Side-chain replacements in a minibinder for an archaeal GRAM domain-containing protein

The target was a GRAM domain-containing protein from Archaea.

Target sequence: MKRVLPKGERLIMESWCKYIGGHSKLKERASGFLLLTNKRIVFESLVGAPFSKRPEVTMDIPLYAVKEMKLLEPGFIRKSVLTIVYVSPKESSKEEPSFLVKDYEGWVNALNKIKLGGISLV

Starting binder: GIDELRRLIRRRPEVIVYRSRYAGANIFRVYNDDGEELTAYFPADDDDFDDDDDDDDGDYPRNGREFLRIVRELARENGTRLRIIDEDDN

Modelled complex:
């Protein structure tokens, strides 16, 4: 599966993930793909019937709206957690979605490629 | 759930399963000879990460290994020819 992005936009990181909460409009946990580009963070959740699910964009966060990203180091049992703190440009609401991700080092490297203030590695 | 997979395989001469890995996921596309399609997504490894996804259905396989085991068993029970193809082979 290859992604087509708008001109001038480059994919920096993409991984399977599980959304575990923190967004006021998305109450349920969902598996899907978390994408980081040079312009935005996108979560595509799997929607539909069990064997007819399709990835659908359910969060589209421009990088300029991000206030902080927190990437929690994995433990013996716990997976890495990436939390994105942002203010929705359209709704002026502060949101803090959290995602279970598996490739901690990959996300560290990806986040270092974007020059955002407020990145916290815990 | 599994009933949909059973219906796709039932009384069919052949079923083809395409497997691909993408961004830490295993993606399966299953086709029968009528062109009916199923798609299933699993984490690339057999990790617990998706084990308590109770919001899906209770019959959904937990991982790609279990999915393929079920597909093979259903095909065998119905006398269906099963082909499993890794995508990226030309």
């Amino acid at each position: 599966m290859k992604r087509v992005l708008p001109k001038g936009e480059r994919l920096i990181m993409e991984s399977w993930c599980k959304y575990i909460g923190g967004h006021s409009k998305l109450k349920e946990r969902a598996s899907g793909f978390l994408l980081l580009t040079n312009k935005r963070i996108v979560f595509e959740s799997l929607v539909g019937a069990p064997f007819s699910k399709r990835p659908e964009v359910t969060m589209d966060i421009p990088l300029y709206a991000v206030k902080e990203m927190k990437l929690l180091e994995p433990g013996f049992i716990r997976k890495s957690v990436l939390t994105i703190v942002y203010v929705s440009p359209k709704e002026s609401s502060k949101e803090e979605p959290s995602f279970l991700v598996k490739d901690y080092e990959g996300w560290v490297n990806a986040l270092n490629k974007i020059k955002l203030g407020g990145i916290s590695l815990v | 759930g599994i009933d949909e997979l059973r219906r796709l395989i039932r009384r069919r001469p052949e079923v083809i399963v395409y497997r691909s890995r993408y961004a830490g996921a295993n993606i399966f596309r299953v086709y029968n000879d009528d062109g009916e399609e199923l798609t299933a997504y699993f984490p690339a490894d057999d990790d617990d990460f998706d084990d308590d996804d109770d919001d899906d259905d209770g019959d959904y396989p937990r991982n790609g290994r279990e999915f393929l085991r079920i597909v093979r068993e259903l095909a065998r029970e119905n006398g269906t020819r099963l082909r499993i193809i890794d995508e990226d082979d030309n």

All structures here were predicted, and effects on binding were inferred from their interface scores, not measured.

1. The first variant changed the binder's Leu38 to Lys, in strand 3, where leucine had rested against target Phe51. It came out ahead in the prediction and became the parent. Lys38 kept that contact, probably through its aliphatic stem, and binder Leu5 also reached the ring. The contacts do not fully explain the gain.

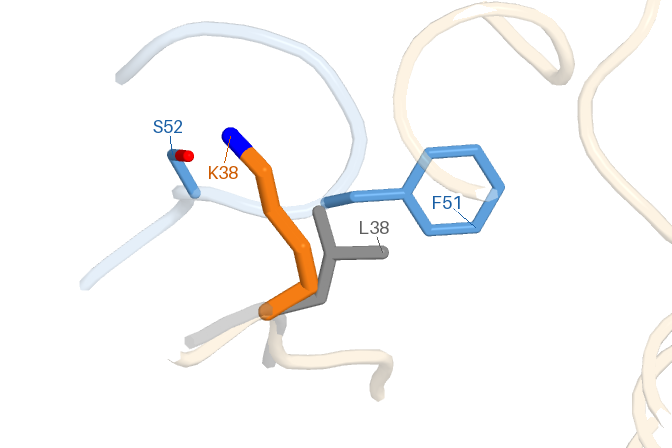
Leu38 to Lys beside target Phe51 and Ser52, with the old side chain gray, the new one orange and target residues blue. Only one of the repeated predictions is pictured each time, with dashes for its possible hydrogen bonds; some don't hold up in repeat predictions, and the text doesn't count them.

2. This variant combined Glu4 to Gln, Leu5 to Tyr, Thr39 to Ile and Asp53 to Glu. Glu4 and Leu5, in helix 1, had respectively grazed and pressed on target Phe51; Thr39 had a backbone hydrogen bond with it, and Asp53 a bond to target Arg29. The result was far inferior by the score. Gln4 bonded to target Ser52, but binder positions 38, 39 and 40 all lost their hold on Phe51, suggesting that strand 3 had loosened.

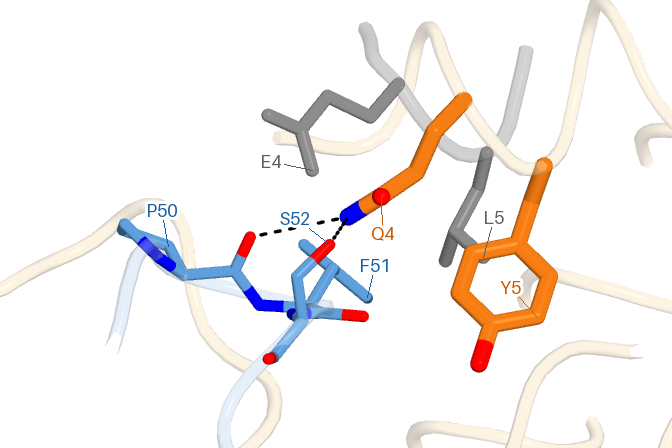
Glu4 to Gln and Leu5 to Tyr, with target Pro50, Phe51 and Ser52.

3. Leu5 to Gln, Tyr22 to Trp, Tyr41 to Gln and Phe42 to Tyr came together. Leu5 had touched target Phe51, while Tyr22, in strand 1, lay against target Met1, Glu14 and Phe33 and hydrogen-bonded to Arg3 and Glu14. Tyr41 had covered target Trp16, Phe33, Leu46 and Pro55, and Phe42 brushed Trp16. The variant fell far behind in the prediction, with no reliable placement on the target. Removing a ring from Tyr41's hydrophobic patch is one plausible cause among several.

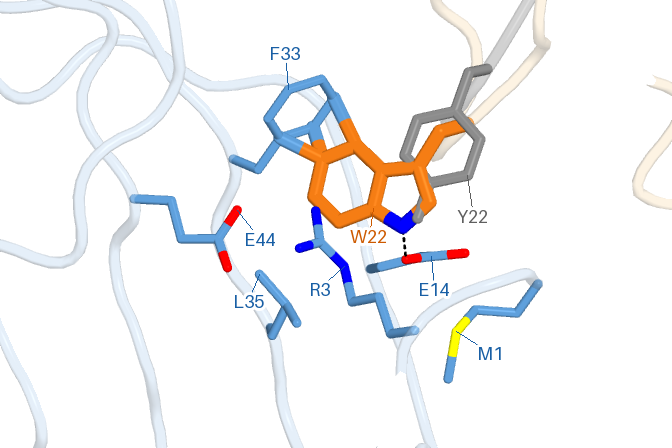
Tyr22 to Trp among target Met1, Arg3, Glu14 and Phe33.

4. Tyr22 to His was joined by Asn26 to Val, Asp55 to Glu and Glu77 to Gln. Only Tyr22, beside target Glu14, had made steady contact. This combination was superior by the score and became the parent. His22 kept the packing and the Glu14 hydrogen bond but lost the bond to target Arg3, and the other three stayed off the interface. Binder Asp47 gained a salt bridge to target Lys79 and a backbone bond to Lys102. A smaller polar ring may suit position 22, though no replacement was isolated.

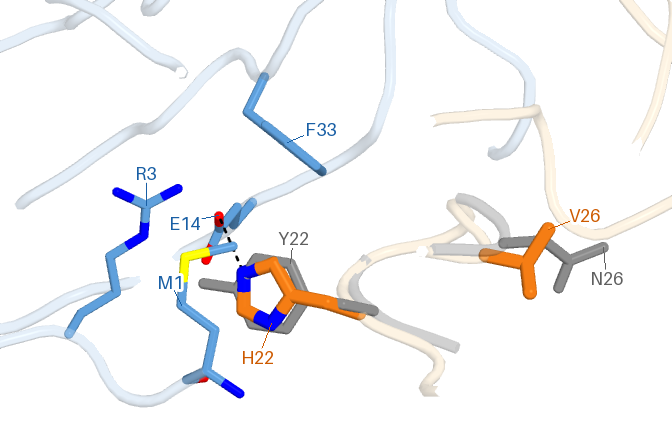
Tyr22 to His and Asn26 to Val, with target Met1, Arg3, Glu14 and Phe33.

5. Gly1 to Tyr and His22 to Trp enlarged a terminal residue that had skimmed target Phe51 and the ring bonded to target Glu14. The prediction put this variant far behind, and its pose was too uncertain to interpret. Trp22 had also been in variant 3, so an indole may be too bulky here, although both variants carried other changes.

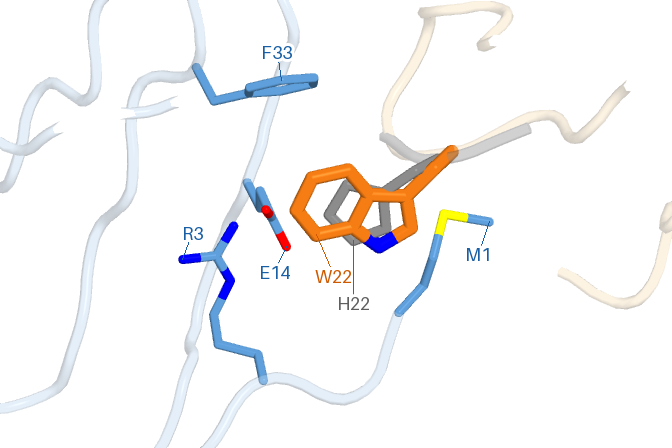
His22 to Trp near target Met1, Arg3, Glu14 and Phe33.

6. Ala40 to Ile enlarged a strand 3 methyl group that sat against target Phe51. By the score it was inferior to the parent. Ile40 still met the ring and binder Tyr41 reached target Lys53, but binder Thr39 lost its hydrogen bond to the Lys53 backbone. The branched side chain may have nudged the target loop aside.

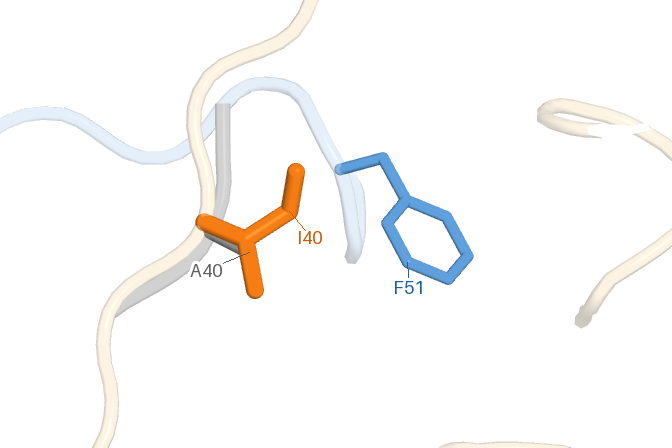
Ala40 to Ile beside target Phe51.

7. Phe42 to Ser and Asp48 to Ser altered two residues that had only brushed target Trp16, with Asp48 also near Lys79 and Lys102. The pair came out far behind in the prediction. Neither serine made a firm contact, and binder Thr39 lost its bonds to target Phe51 and Lys53. Phe42 may have been supporting strand 3 from within the binder.

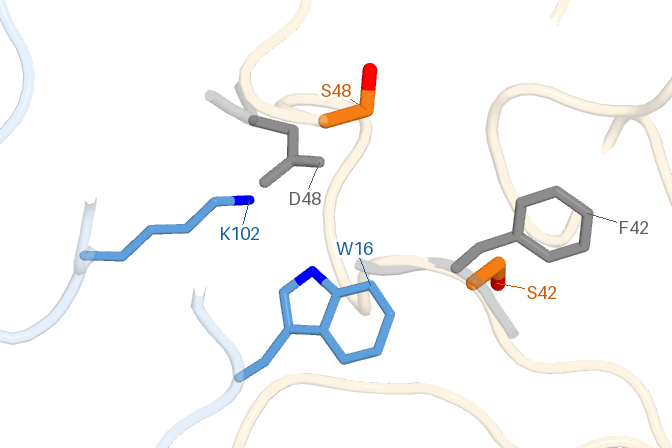
Asp48 to Ser and Phe42 to Ser, with target Trp16 and Lys102.

8. The replacements were Leu5 to Ile, Asp47 to Asn, Asp53 to Ser and Asp89 to Phe. Leu5 had leaned on target Phe51 and Asp47 had bonded to target Lys79 and Lys102, whereas the other aspartates were marginal. The score was about level, and the parent stayed. Ile5 preserved the packing and Asn47 lost both bonds, which were apparently dispensable or offset by a new salt bridge from binder Asp52 to target Arg29.

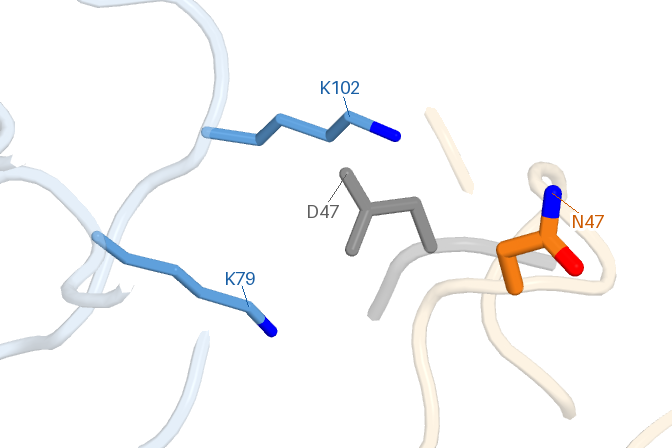
Asp47 to Asn, with target Lys79 and Lys102.

9. Lys38 to Glu, Asp47 to Ser, Asp54 to Gly and Tyr60 to Leu were combined. Lys38 and Tyr60 had flanked target Phe51, Tyr60 also touching Pro50; Asp47 had bridged to target Lys79, and Asp54 grazed Lys18. This variant proved far inferior by the score. Leu60 kept its partners, but Glu38 scarcely reached Phe51, and Ser47 and Gly54 had no steady contact. Since variant 8 tolerated losing Asp47, poorer enclosure of Phe51 seems a likelier cause.

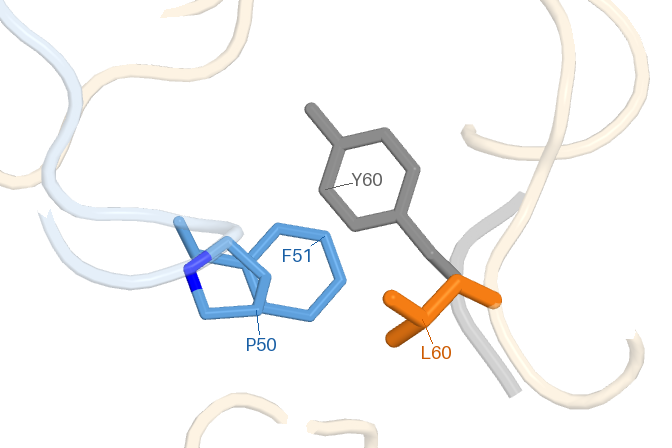
Tyr60 to Leu beside target Pro50 and Phe51.

10. Gly1 to Ala came with Pro43 to Ala. Gly1 had hardly touched target Phe51, while Pro43, in strand 3, had rested on target Trp16. The variant came out ahead in the prediction and took over as parent. Ala1 now packed against target Pro50 and Phe51; Ala43 drew back from Trp16, and binder Asp48 hydrogen-bonded to that tryptophan. Either the added methyl or a less constrained backbone could have helped.

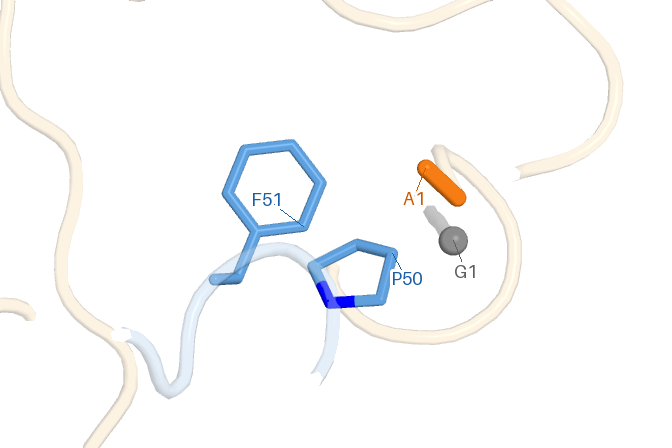
Gly1 to Ala beside target Pro50 and Phe51.

11. Asp56 to Gly removed a loop carboxylate that had no steady partner in the parent. The prediction was essentially unchanged, so the parent was kept. Gly56 made no lasting contact either, suggesting that this charge contributed little.

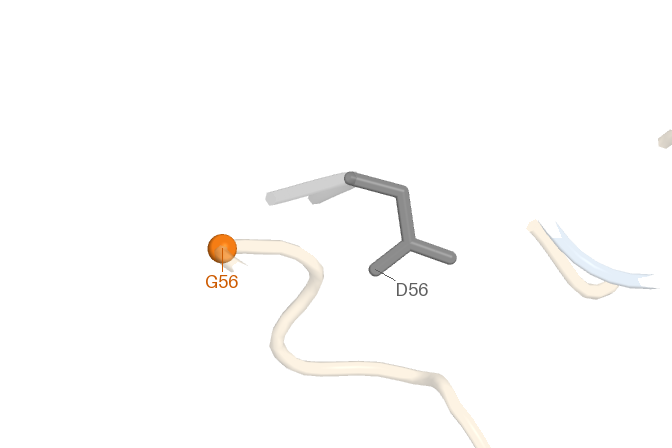
Asp56 to Gly, with the old binder laid onto the new pose and no target residue near enough to draw.

12. Ala40 to Ile was tried on the newer parent, where alanine still faced target Phe51. It came out behind in the prediction. Ile40 touched the ring and binder Tyr41 again reached target Lys53, but Thr39 kept its bonds this time. The bond lost in variant 6 therefore cannot explain both results; a subtler misfit seems likelier.

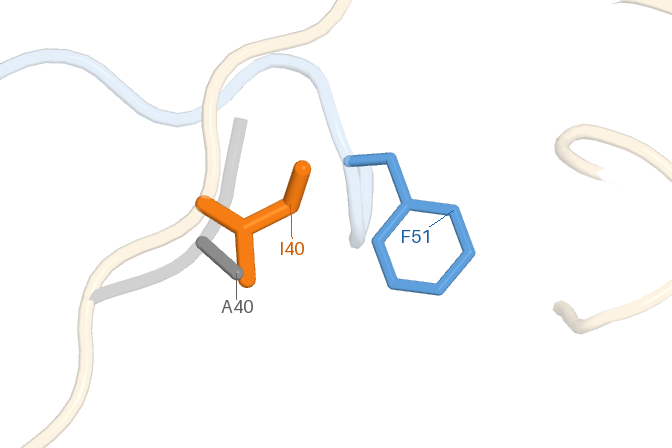
Ala40 to Ile next to target Phe51.

13. Ala40 to Ile was paired with Phe42 to Trp, changing one residue against target Phe51 and another at the edge of target Trp16. The variant roughly tied with the parent and was not kept. Trp42 spread over target Met1, Trp16, Phe33, Leu46 and Pro55, while Ile40 took over Thr39's backbone bond with Phe51, suggesting a shifted strand register. Compared with variant 12, tryptophan appeared to offset the cost of isoleucine.

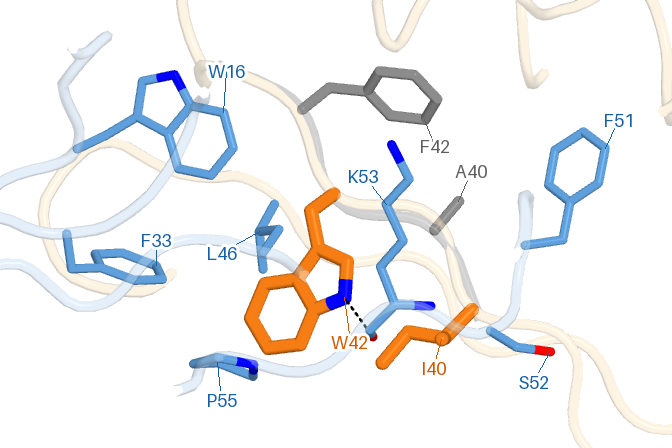
Phe42 to Trp and Ala40 to Ile near target Trp16, Phe33, Phe51 and Pro55, with the old binder laid onto the new pose.

14. Thr39 to Ala accompanied Ala40 to Ile. Thr39 had hydrogen-bonded to the backbone at target Phe51 and Lys53, and Ala40 had touched the Phe51 ring. By the score this pair was far inferior. Ala39 made backbone bonds with both residues, and Ile40 kept its packing. The drop exceeded that for Ile40 alone, pointing to the threonine side chain, probably its hydroxyl, which Ile39 in variant 2 also lacked.

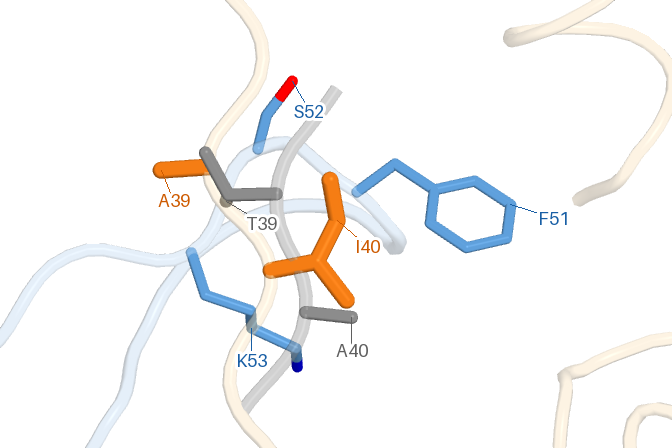
Thr39 to Ala and Ala40 to Ile, with target Phe51, Ser52 and Lys53.

15. Ala43 to Ser added a hydroxyl to a residue lightly touching target Trp16 and Lys102. The prediction hardly moved, and the parent remained. Ser43 hydrogen-bonded to Lys102, but such a bond may gain little over bonding to water.

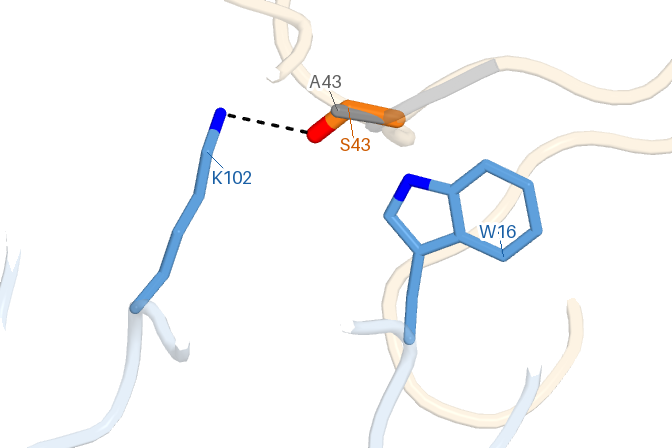
Ala43 to Ser, with target Trp16 and Lys102.

16. Glu4 to Ile and Asp50 to Asn changed residues that had skirted target Pro50 and Phe51, and target Lys18, respectively. The score matched the parent's closely, and neither was retained. Ile4 settled against Phe51 and Asn50 made a backbone bond to Lys18, gains perhaps cancelled as binder Asp47 and Asp48 lost their bonds to target Lys102 and Trp16.

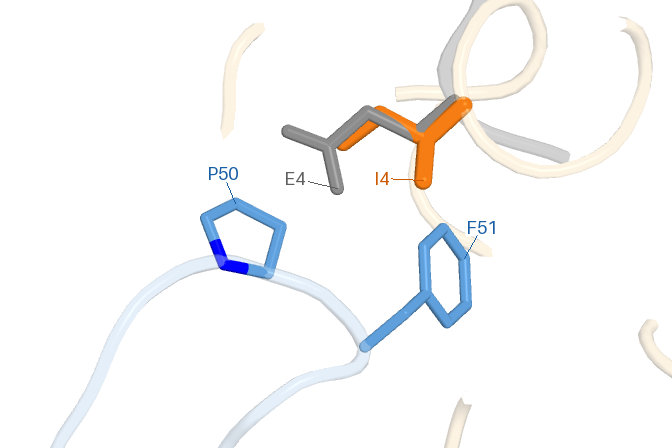
Glu4 to Ile beside target Pro50 and Phe51.

17. Asp51 to Gly altered a binder loop residue without a steady target partner. It came out about even in the prediction and was not adopted. Gly51 also stayed clear of the target, so this carboxylate seemed dispensable.

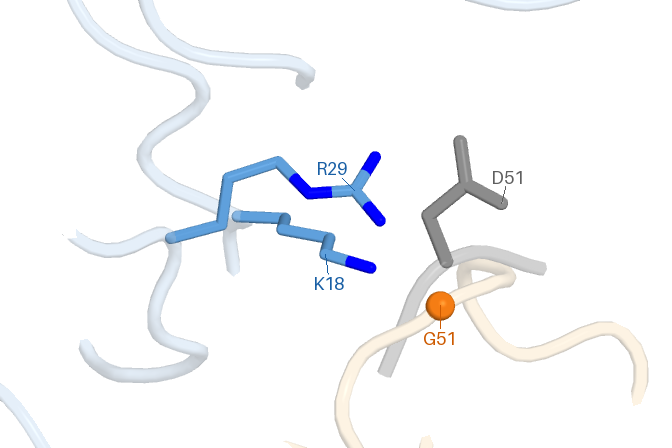
Asp51 to Gly, with target Lys18 and Arg29.

The best design was variant 10, far ahead of the start and with a confidently predicted interface. It carried Gly1 to Ala, Tyr22 to His, Asn26 to Val, Leu38 to Lys, Pro43 to Ala, Asp55 to Glu and Glu77 to Gln.

Final binder: AIDELRRLIRRRPEVIVYRSRHAGAVIFRVYNDDGEEKTAYFAADDDDFDDDDDEDDGDYPRNGREFLRIVRELARQNGTRLRIIDEDDN

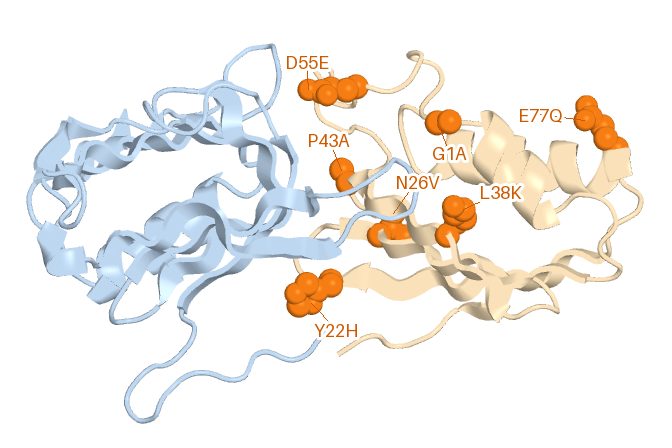
The final complex, with the target pale blue, the binder pale orange and side chains that differ from the start as orange spheres.

The predictions favored a binder that gripped two aromatic sites. Target Phe51 was enclosed by binder Ala1, Leu5, Lys38, Ala40, Tyr60, Pro61 and Phe67, with Thr39 bonding to the adjacent target backbone. This site favored nonpolar contact, alanine at 40 and threonine at 39. Around target Trp16 and Phe33, the binder supplied small residues at 23 and 25, a backbone bond from Ala23 to Trp16, and the rings of Tyr41 and Phe49. His22 offered a compact hydrogen-bonding ring to target Glu14.

The predictions argued against Ile40 on its own and, less certainly because replacements were combined, against Trp22, Glu38 and loss of the rings at 41 or 42. The binder's acidic loop complemented target lysines, notably Lys102, but removing Asp51 or Asp56, or adding a peripheral hydrogen bond, made little difference to predicted binding.